# Reading nanobody edits against a DUF3870 domain-containing protein

The target, a DUF3870 domain-containing protein: MKTSEIFISGYARLPQGITAEEMYTVMVVGMVVDKDTGLILDVECSLVTDLAKKFIKDLLVGKSLEHISEIEEALTLRYFGSARKALISAIKIAYEKYRQILSES

The starting nanobody: EVQLLESGGGEVQPGGSLRLSCAASGFIIDWRGISWYRQAPGKQREWVSHITRHGKTYYAESVKGRFTISRDNAKNTLYLQMSSLRAEDTAVYYCARYPIKRKGSFSVWGQGTLVTVKP

Here is the predicted structure of the unmutated complex.
């Protein structure tokens, strides 16, 4: 079966407190992407509320990883949740994996 | 030299149907994925639908079940069949192709075709 859809993911750590057992929570972003165009076809992230998850999906689906600065700008301008920095970092890690996949092809 | 030309827009009553066409030149339509977007007056561009190189189709939630993307490789043409049209579908519709990633690349967009759904 031939397909151009790929799954990529990225993560970033969040400090949550000052105790060792609470030092890190992981922000995870998963994306289905058309490899040929960089178009984001679906997004899921480890945000807490379904409202925030849906907002991020609606914001990112239809944008292209070929224009990563446009994605970063959209999050910066429209998402004011406490995990915004970690979310952007996780997306950039997924973007770097996308770039690696293209260079190996 | 790569060009996209949309056509088929017009005025239609609510519940009506239209088929938009996007004629491609300078590249083969199934060479990579291609999308439809739309922009209503005073609003940002909104993604509508996508067809991958291999023919798999995707739709924005707002148009699922009402719009169908397809292509005719022999005519090098992309289509958007729109049905059950609503006032909120009024927009200029564009087809767009993104290049394979490289530094400084630009998307290819058509001129757009206006769809007006009358009250």
């Amino acid at each position: 079966m031939k397909t151009s859809e790929i799954f990529i993911s990225g993560y970033a750590r969040l400090p949550q407190g000052i105790t060792a057992e609470e030092m890190y929570t992981v922000m995870v972003v998963g994306m289905v992407v058309d490899k040929d165009t960089g178009l984001i076809l679906d997004v899921e992230c480890s945000l807490v509320t379904d409202l925030a998850k849906k907002f991020i999906k609606d914001l990112l689906v239809g944008k292209s990883l070929e224009h990563i600065s446009e994605i970063e700008e959209a999050l910066t301008l429209r998402y004011f949740g406490s995990a915004r920095k970690a979310l952007i970092s996780a997306i950039k890690i997924a973007y770097e994996k996308y770039r690696q996949i293209l260079s190996e092809s | 030299e790569v060009q996209l030309l949309e056509s088929g827009g017009g005025e239609v009553q609510p519940g009506g149907s239209l088929r938009l066409s996007c004629a491609a030149s300078g590249f083969i339509i199934d060479w990579r994925g291609i999308s439809w977007y739309r922009q209503a007056p005073g609003k940002q561009r909104e993604w509508v639908s996508h067809i991958t190189r291999h023919g798999k189709t995707y739709y924005a939630e707002s148009v699922k079940g009402r719009f169908t993307i397809s292509r005719d490789n022999a005519k090098n043409t992309l289509y958007l069949q729109m049905s059950s049209l609503r006032a909120e579908d009024t927009a200029v519709y564009y087809c767009a192709r993104y290049p394979i990633k490289r530094k400084g690349s630009f998307s290819v967009w058509g001129q757009g075709t206006l769809v007006t759904v009358k009250p």

The site combines target strand residues E5, D34, L39 and L41 with nearby loops, placing acidic side chains beside hydrophobic ones. In the binder's CDR2 loop, H50 hydrogen-bonds to target D34, Y58 hydrogen-bonds to target E5, and R53 forms a salt bridge with target D36. Binder framework residues Y37 and W47 meet the target loop around G62, while CDR3 reaches target T37, S64, H67 and L102.

All structures and outcomes here come from computer prediction, and none has been measured in an experiment. Numbering runs sequentially along each chain, without an antibody scheme. Each design is compared with the parent sequence, the best so far, and its edits carry forward only if it improves on that parent.

## Design 1

Should we expect T52->R + I100->H to leave binding intact, or change it? Expect a large change for the worse.

In the parent, binder T52 only grazes target S4 and D34, and binder I100 grazes target D36 and E66. The variant cannot be placed reliably on the target. Arginine may be too bulky at 52 despite the acidic surroundings, but either edit could be responsible.

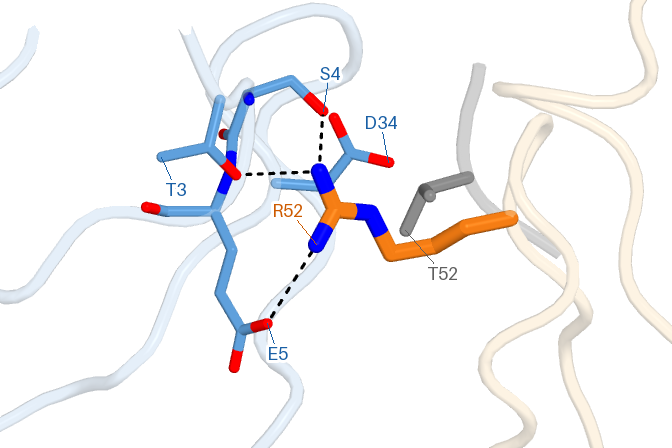
Binder T52->R near target T3, S4, E5 and D34, with the old side chain gray, the new one orange and target residues blue. These views use one predicted model apiece and draw its polar contacts as dashes; the text counts only contacts that most of the models share.

## Design 2

Does T52->S + P99->L retain less affinity than the parent sequence? No, it is predicted to hold more, and both edits carry forward.

Binder S52 stays at the edge of target S4 and D34, while L99 gives up proline's faint contacts. Elsewhere, binder R32 gains a hydrogen bond to the target D36 backbone and binder S105 bonds to target E66, although binder K56 leaves target E5. The benefit may therefore be indirect, through loop positioning.

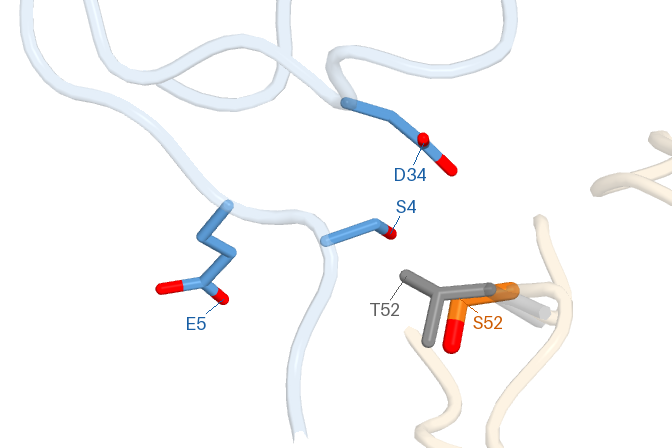
Binder T52->S near target S4, E5 and D34.

## Design 3

Does H54->D + I100->D improve recognition of the target? No, predicted recognition worsens.

Binder D54 hydrogen-bonds to target S4 but lacks histidine's packing against target K2. Binder D100 loses isoleucine's hold on target D36, T37 and E66, and binder S105 also parts from E66. Repulsion between the added carboxylates and this acidic surface is a plausible cause.

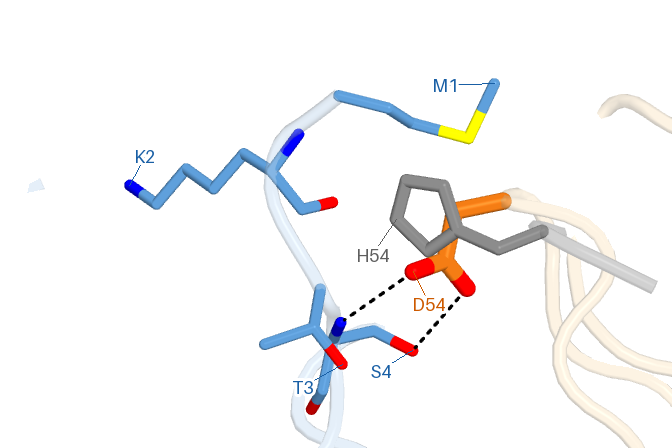
Binder H54->D near target M1, K2, T3 and S4.

## Design 4

What is the likely effect of R53->N + S107->F? A large loss in predicted binding.

Neutral asparagine cannot reproduce the salt bridge from binder R53 to target D36. Phenylalanine adds a large ring where binder S107 only brushes target H67. No dependable complex emerges, so lost charge pairing and crowding both remain possibilities.

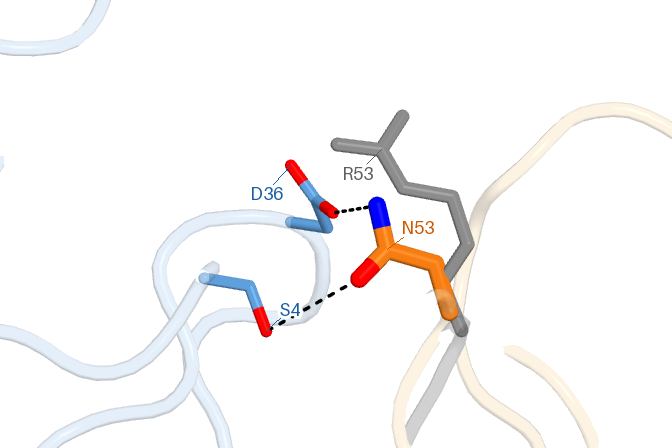
Binder R53->N near target S4 and D36.

## Design 5

Is Y58->K + Y98->R worse at binding than the parent sequence? Yes, it is predicted to be far worse.

In the parent, binder Y58 hydrogen-bonds to target E5 and rests against E5 and L41, while binder Y98 lies against target S64 and H67. The variant's placement is uncertain. Flexible, positive side chains apparently cannot replace both rings, even near acids.

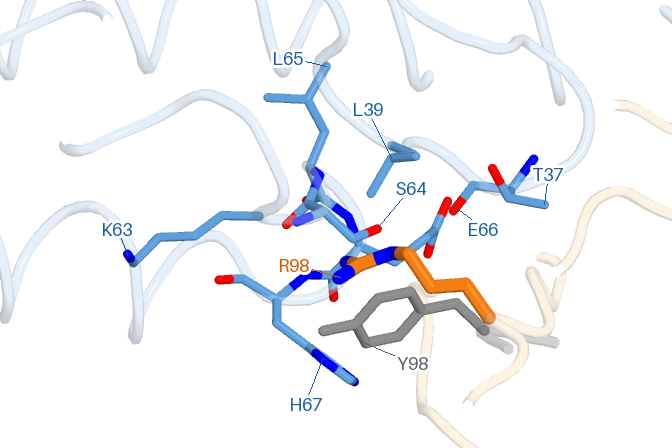
Binder Y98->R, overlaid on the parent's pose, with target T37, L39, S64, E66 and H67.

## Design 6

After G33->A + R53->S, does the binder attach better than before? No, it is predicted to attach less well.

Binder A33, like glycine, only skims target D34 and T37. Binder S53 replaces the salt bridge to target D36 with a hydrogen bond, and binder R32 and S105 lose their bonds to the target backbone. Removing positive charge may contribute, though the edits are not separated.

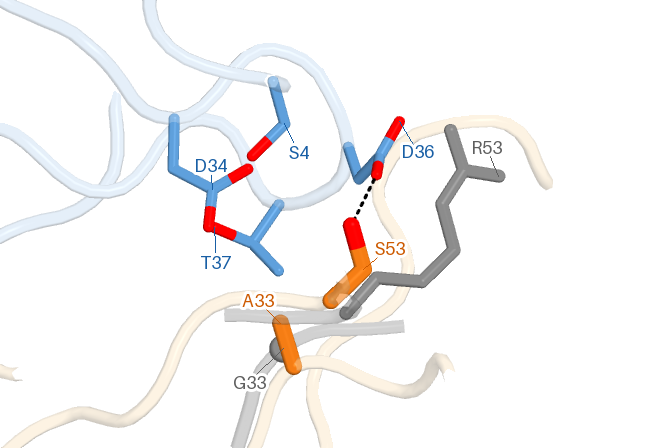
Binder R53->S + G33->A near target S4, D34, D36 and T37.

## Design 7

Should we expect I100->V + S107->E to leave binding intact, or change it? Expect a change for the better, so both edits join the parent sequence.

Binder V100 keeps isoleucine's packing partners, adds the target's Y98 and L102, and forms a backbone-to-backbone hydrogen bond with target D36. Binder E107 hydrogen-bonds to target H67, which serine hardly reaches. A closer fit at 100 and a longer reach at 107 may outweigh the bonds that binder R32 and S105 lose to the target backbone.

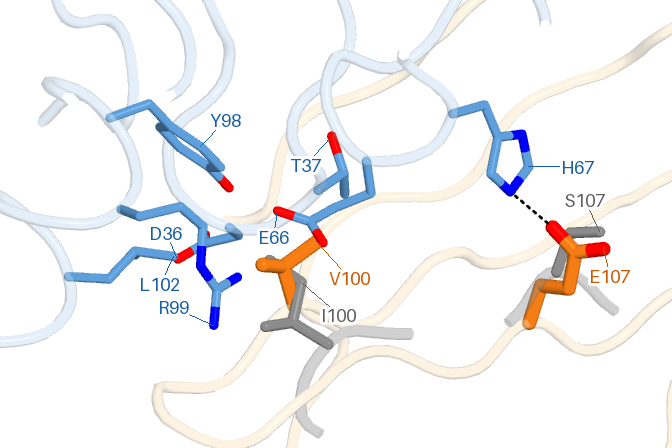
Binder I100->V + S107->E near target D36, T37, E66, H67, Y98, R99 and L102.

## Design 8

Does H50->D + K103->S retain less affinity than the parent sequence? Yes, its predicted affinity is far lower.

Binder H50 hydrogen-bonds to target D34 and leans on target L39, whereas binder K103 scarcely meets target R99. The variant has no trustworthy binding position. Aspartate at 50 would set one acid against another, making it the likelier cause, though it is not tested alone.

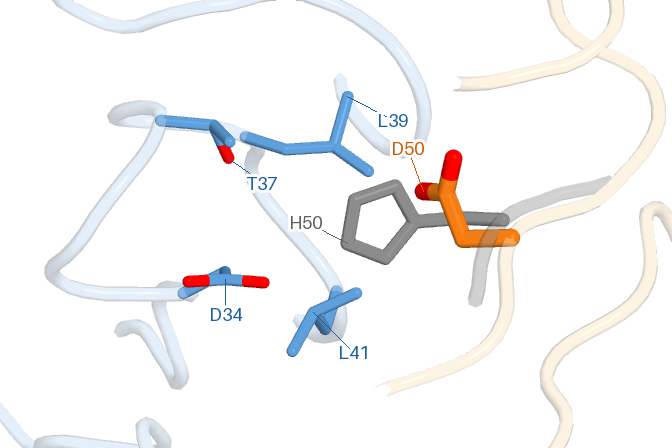
Binder H50->D, overlaid on the parent's pose, with target D34, T37, L39 and L41.

## Design 9

Does L99->I + G104->R improve recognition of the target? No, predicted recognition is essentially unaffected, and the parent stays.

Binder I99 loses a marginal contact with target D36, and binder R104, like glycine, only grazes target R99. A backbone hydrogen bond from binder K101 to that arginine disappears at little apparent cost. Both edited positions seem peripheral.

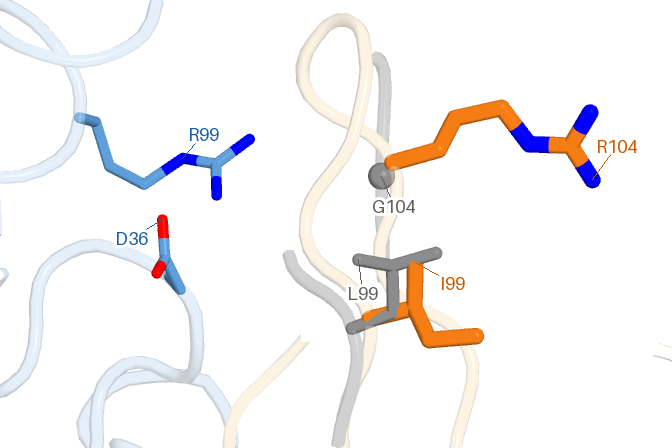
Binder G104->R + L99->I near target D36 and R99.

## Design 10

What is the likely effect of L99->P? No real change in predicted binding, so leucine stays.

Binder P99 brushes target T37 and E66 instead of D36. Binder R32 loses its packing against target D36, and binder V100 loses its backbone bond to D36 and its contact with target E66. These interactions seem dispensable here, or something offsets their loss.

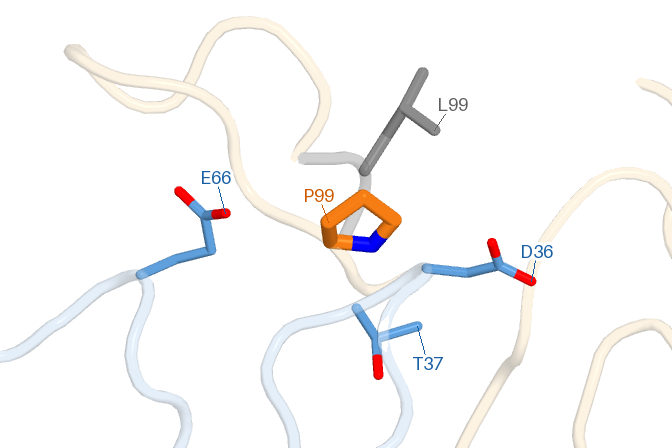
Binder L99->P near target D36, T37 and E66.

## Design 11

Is I34->S worse at binding than the parent sequence? No, it is predicted to be better, and S34 carries forward.

Neither side chain at this CDR1 position makes lasting contact with the target. Binder Y98 even loses contact with target H67, and binder V100 loses its backbone bond to target D36 and its packing against T37. The gain belongs to this edit, but the contacts do not explain it.

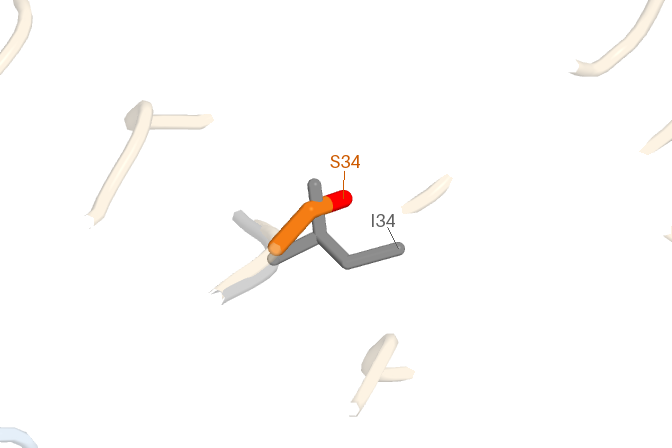
Binder I34->S, with no target residue close enough to draw.

## Design 12

After R32->P + S105->T, does the binder attach better? No, it is predicted to attach about as before, and neither edit is kept.

Binder P32 still rests against target D36 but cannot make arginine's salt bridge. Binder T105 hydrogen-bonds to the D36 backbone, where serine makes only light contact. The loss and gain may cancel, or both may be small.

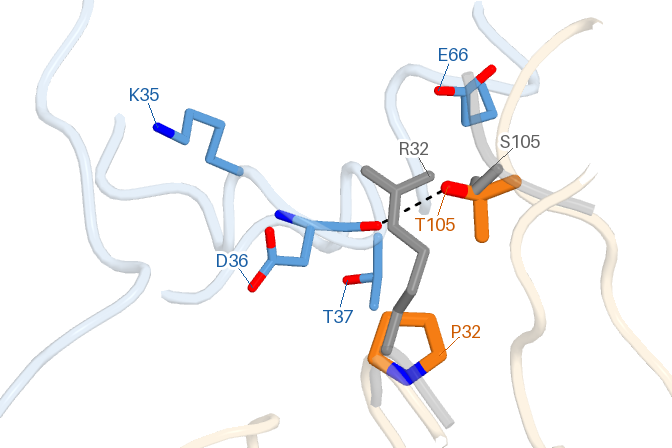
Binder R32->P + S105->T near target K35, D36, T37 and E66.

## Design 13

Should we expect H54->D to leave binding intact, or change it? Expect a change for the worse.

Binder H54 lies along target K2, T3 and S4. Aspartate instead touches target M1 and hydrogen-bonds to T3. Separated from its partner in design 3, this edit is unfavorable by itself, suggesting that a small acid's hydrogen bonding does not repay the loss of ring packing.

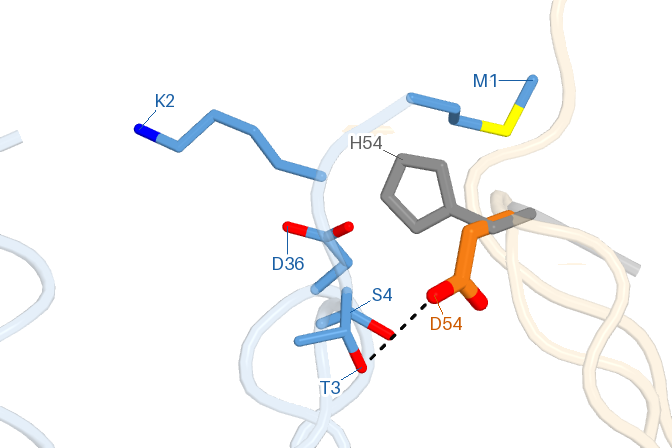
Binder H54->D near target M1, K2, T3, S4 and D36.

## Design 14

Does Y98->M + R102->K retain less affinity than the parent sequence? No, predicted affinity is about the same, and the parent stays.

Binder M98 covers target T37 as tyrosine does, suggesting that this contact needs no aromatic ring. At binder position 102, the positive charge is conserved and neither residue consistently reaches the target.

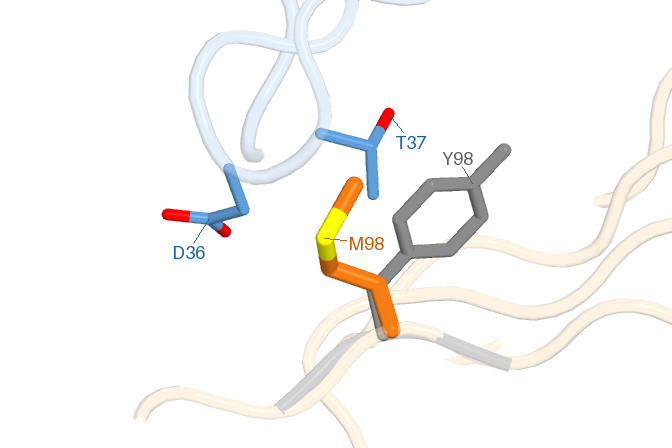
Binder Y98->M near target D36 and T37.

## Design 15

Does S35->V + Y58->M improve recognition of the target? No, predicted recognition worsens sharply.

Binder V35, like serine, hardly meets target L39. Binder M58 keeps the contact with target L41 but loses tyrosine's hydrogen bond and packing with target E5. New packing by binder H50 and K56 does not compensate. The missing tyrosine is the most visible explanation, although valine could also contribute.

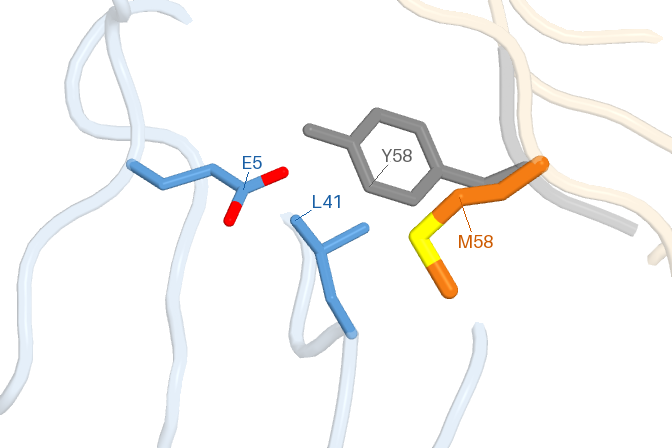
Binder Y58->M near target E5 and L41.

## Design 16

What is the likely effect of R53->L + Y58->D? A large loss in computed binding.

Binder R53 makes only slight contact with target D36 in this parent, while binder Y58 still engages target E5 and L41. The variant yields no reliable complex. Aspartate at 58 would remove the ring and face another acid, and losing the charge at 53 may add to the cost.

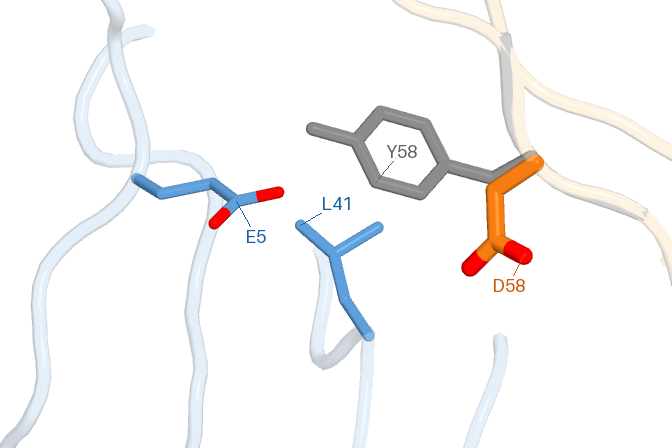
Binder Y58->D, overlaid on the parent's pose, with target E5 and L41.

## Design 17

Is S52->P + Y98->Q worse at binding than the parent sequence? Yes, its modelled binding is worse.

Binder P52 still skims target S4 and D34, and binder Q98 still meets target T37. Nearby, binder H50 and H54 adjust their contacts, while target E5 loses its salt bridge with binder K56 and its packing with binder Y58. Proline may distort CDR2, though glutamine's polarity could matter too.

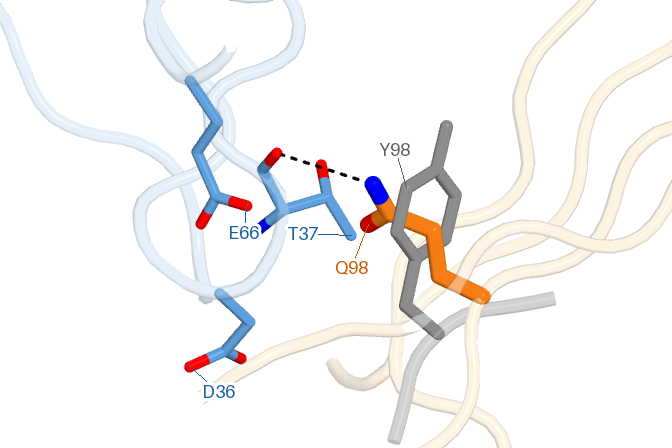
Binder Y98->Q near target D36, T37 and E66.

## Design 18

After L99->P + F106->P, does the binder attach better than before? Yes, it is predicted to attach better, and both edits are kept.

Neither position holds the target before or after. Elsewhere, binder R32 gains a salt bridge with target E66, and binder Y37 and Q44 settle against target G62 and R78, respectively. Proline restricts the backbone, so CDR3 may take a more suitable shape. L99->P alone is neutral in an earlier parent, which points tentatively to P106 or the combination.

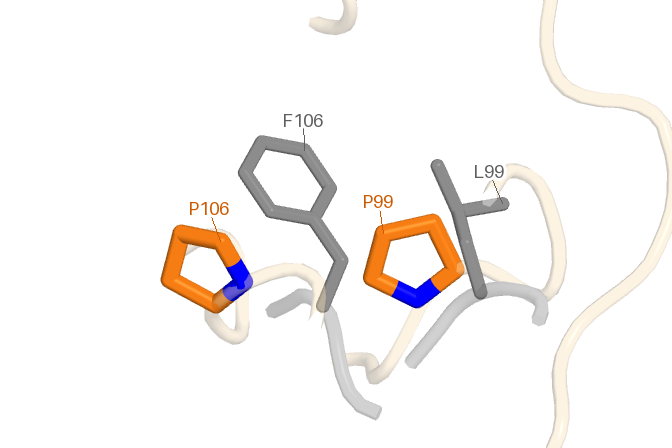
Binder L99->P + F106->P, with no target residue close enough to draw.

## What the predictions favor

Design 18 is the best overall: EVQLLESGGGEVQPGGSLRLSCAASGFIIDWRGSSWYRQAPGKQREWVSHISRHGKTYYAESVKGRFTISRDNAKNTLYLQMSSLRAEDTAVYYCARYPVKRKGSPEVWGQGTLVTVKP

It differs from the start by I34->S + T52->S + I100->V + F106->P + S107->E, with position 99 back at proline. Its predicted binding is far better than the start's, and its interface is modelled with confidence.

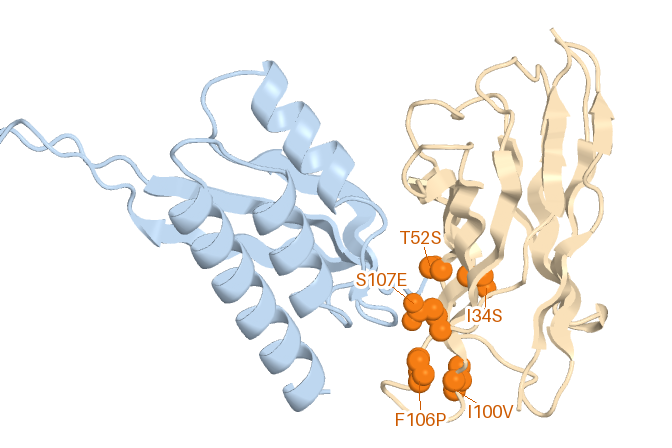
The final complex, with the target pale blue, the binder pale orange and side chains that differ from the start as orange spheres.

The predictions favor CDR2 rings that combine packing with polar chemistry: binder Y58 against target E5 and L41, binder H50 against target D34, L39 and L41, and binder H54 along target K2 to S4. Every design replacing one of them fares worse, although only H54 is tested alone. Binder Y37, Q44 and W47 supply framework contacts, and binder K56 pairs with target E5, but none of these is varied.

In CDR3, the favored pairing is a compact hydrophobic valine at 100 and a glutamate at 107 that reaches target H67. Binder position 98 accepts tyrosine or methionine against target T37. Serine at binder position 34 and the prolines at 99 and 106 are favored without steady contact of their own.

The predictions also favor keeping a small serine at binder position 52 and arginine at 53, on evidence from paired edits. They argue against acids at binder positions 50, 54, 58 and 100, and against assuming that added positive charge suits an acidic target when it comes at the expense of shape and packing.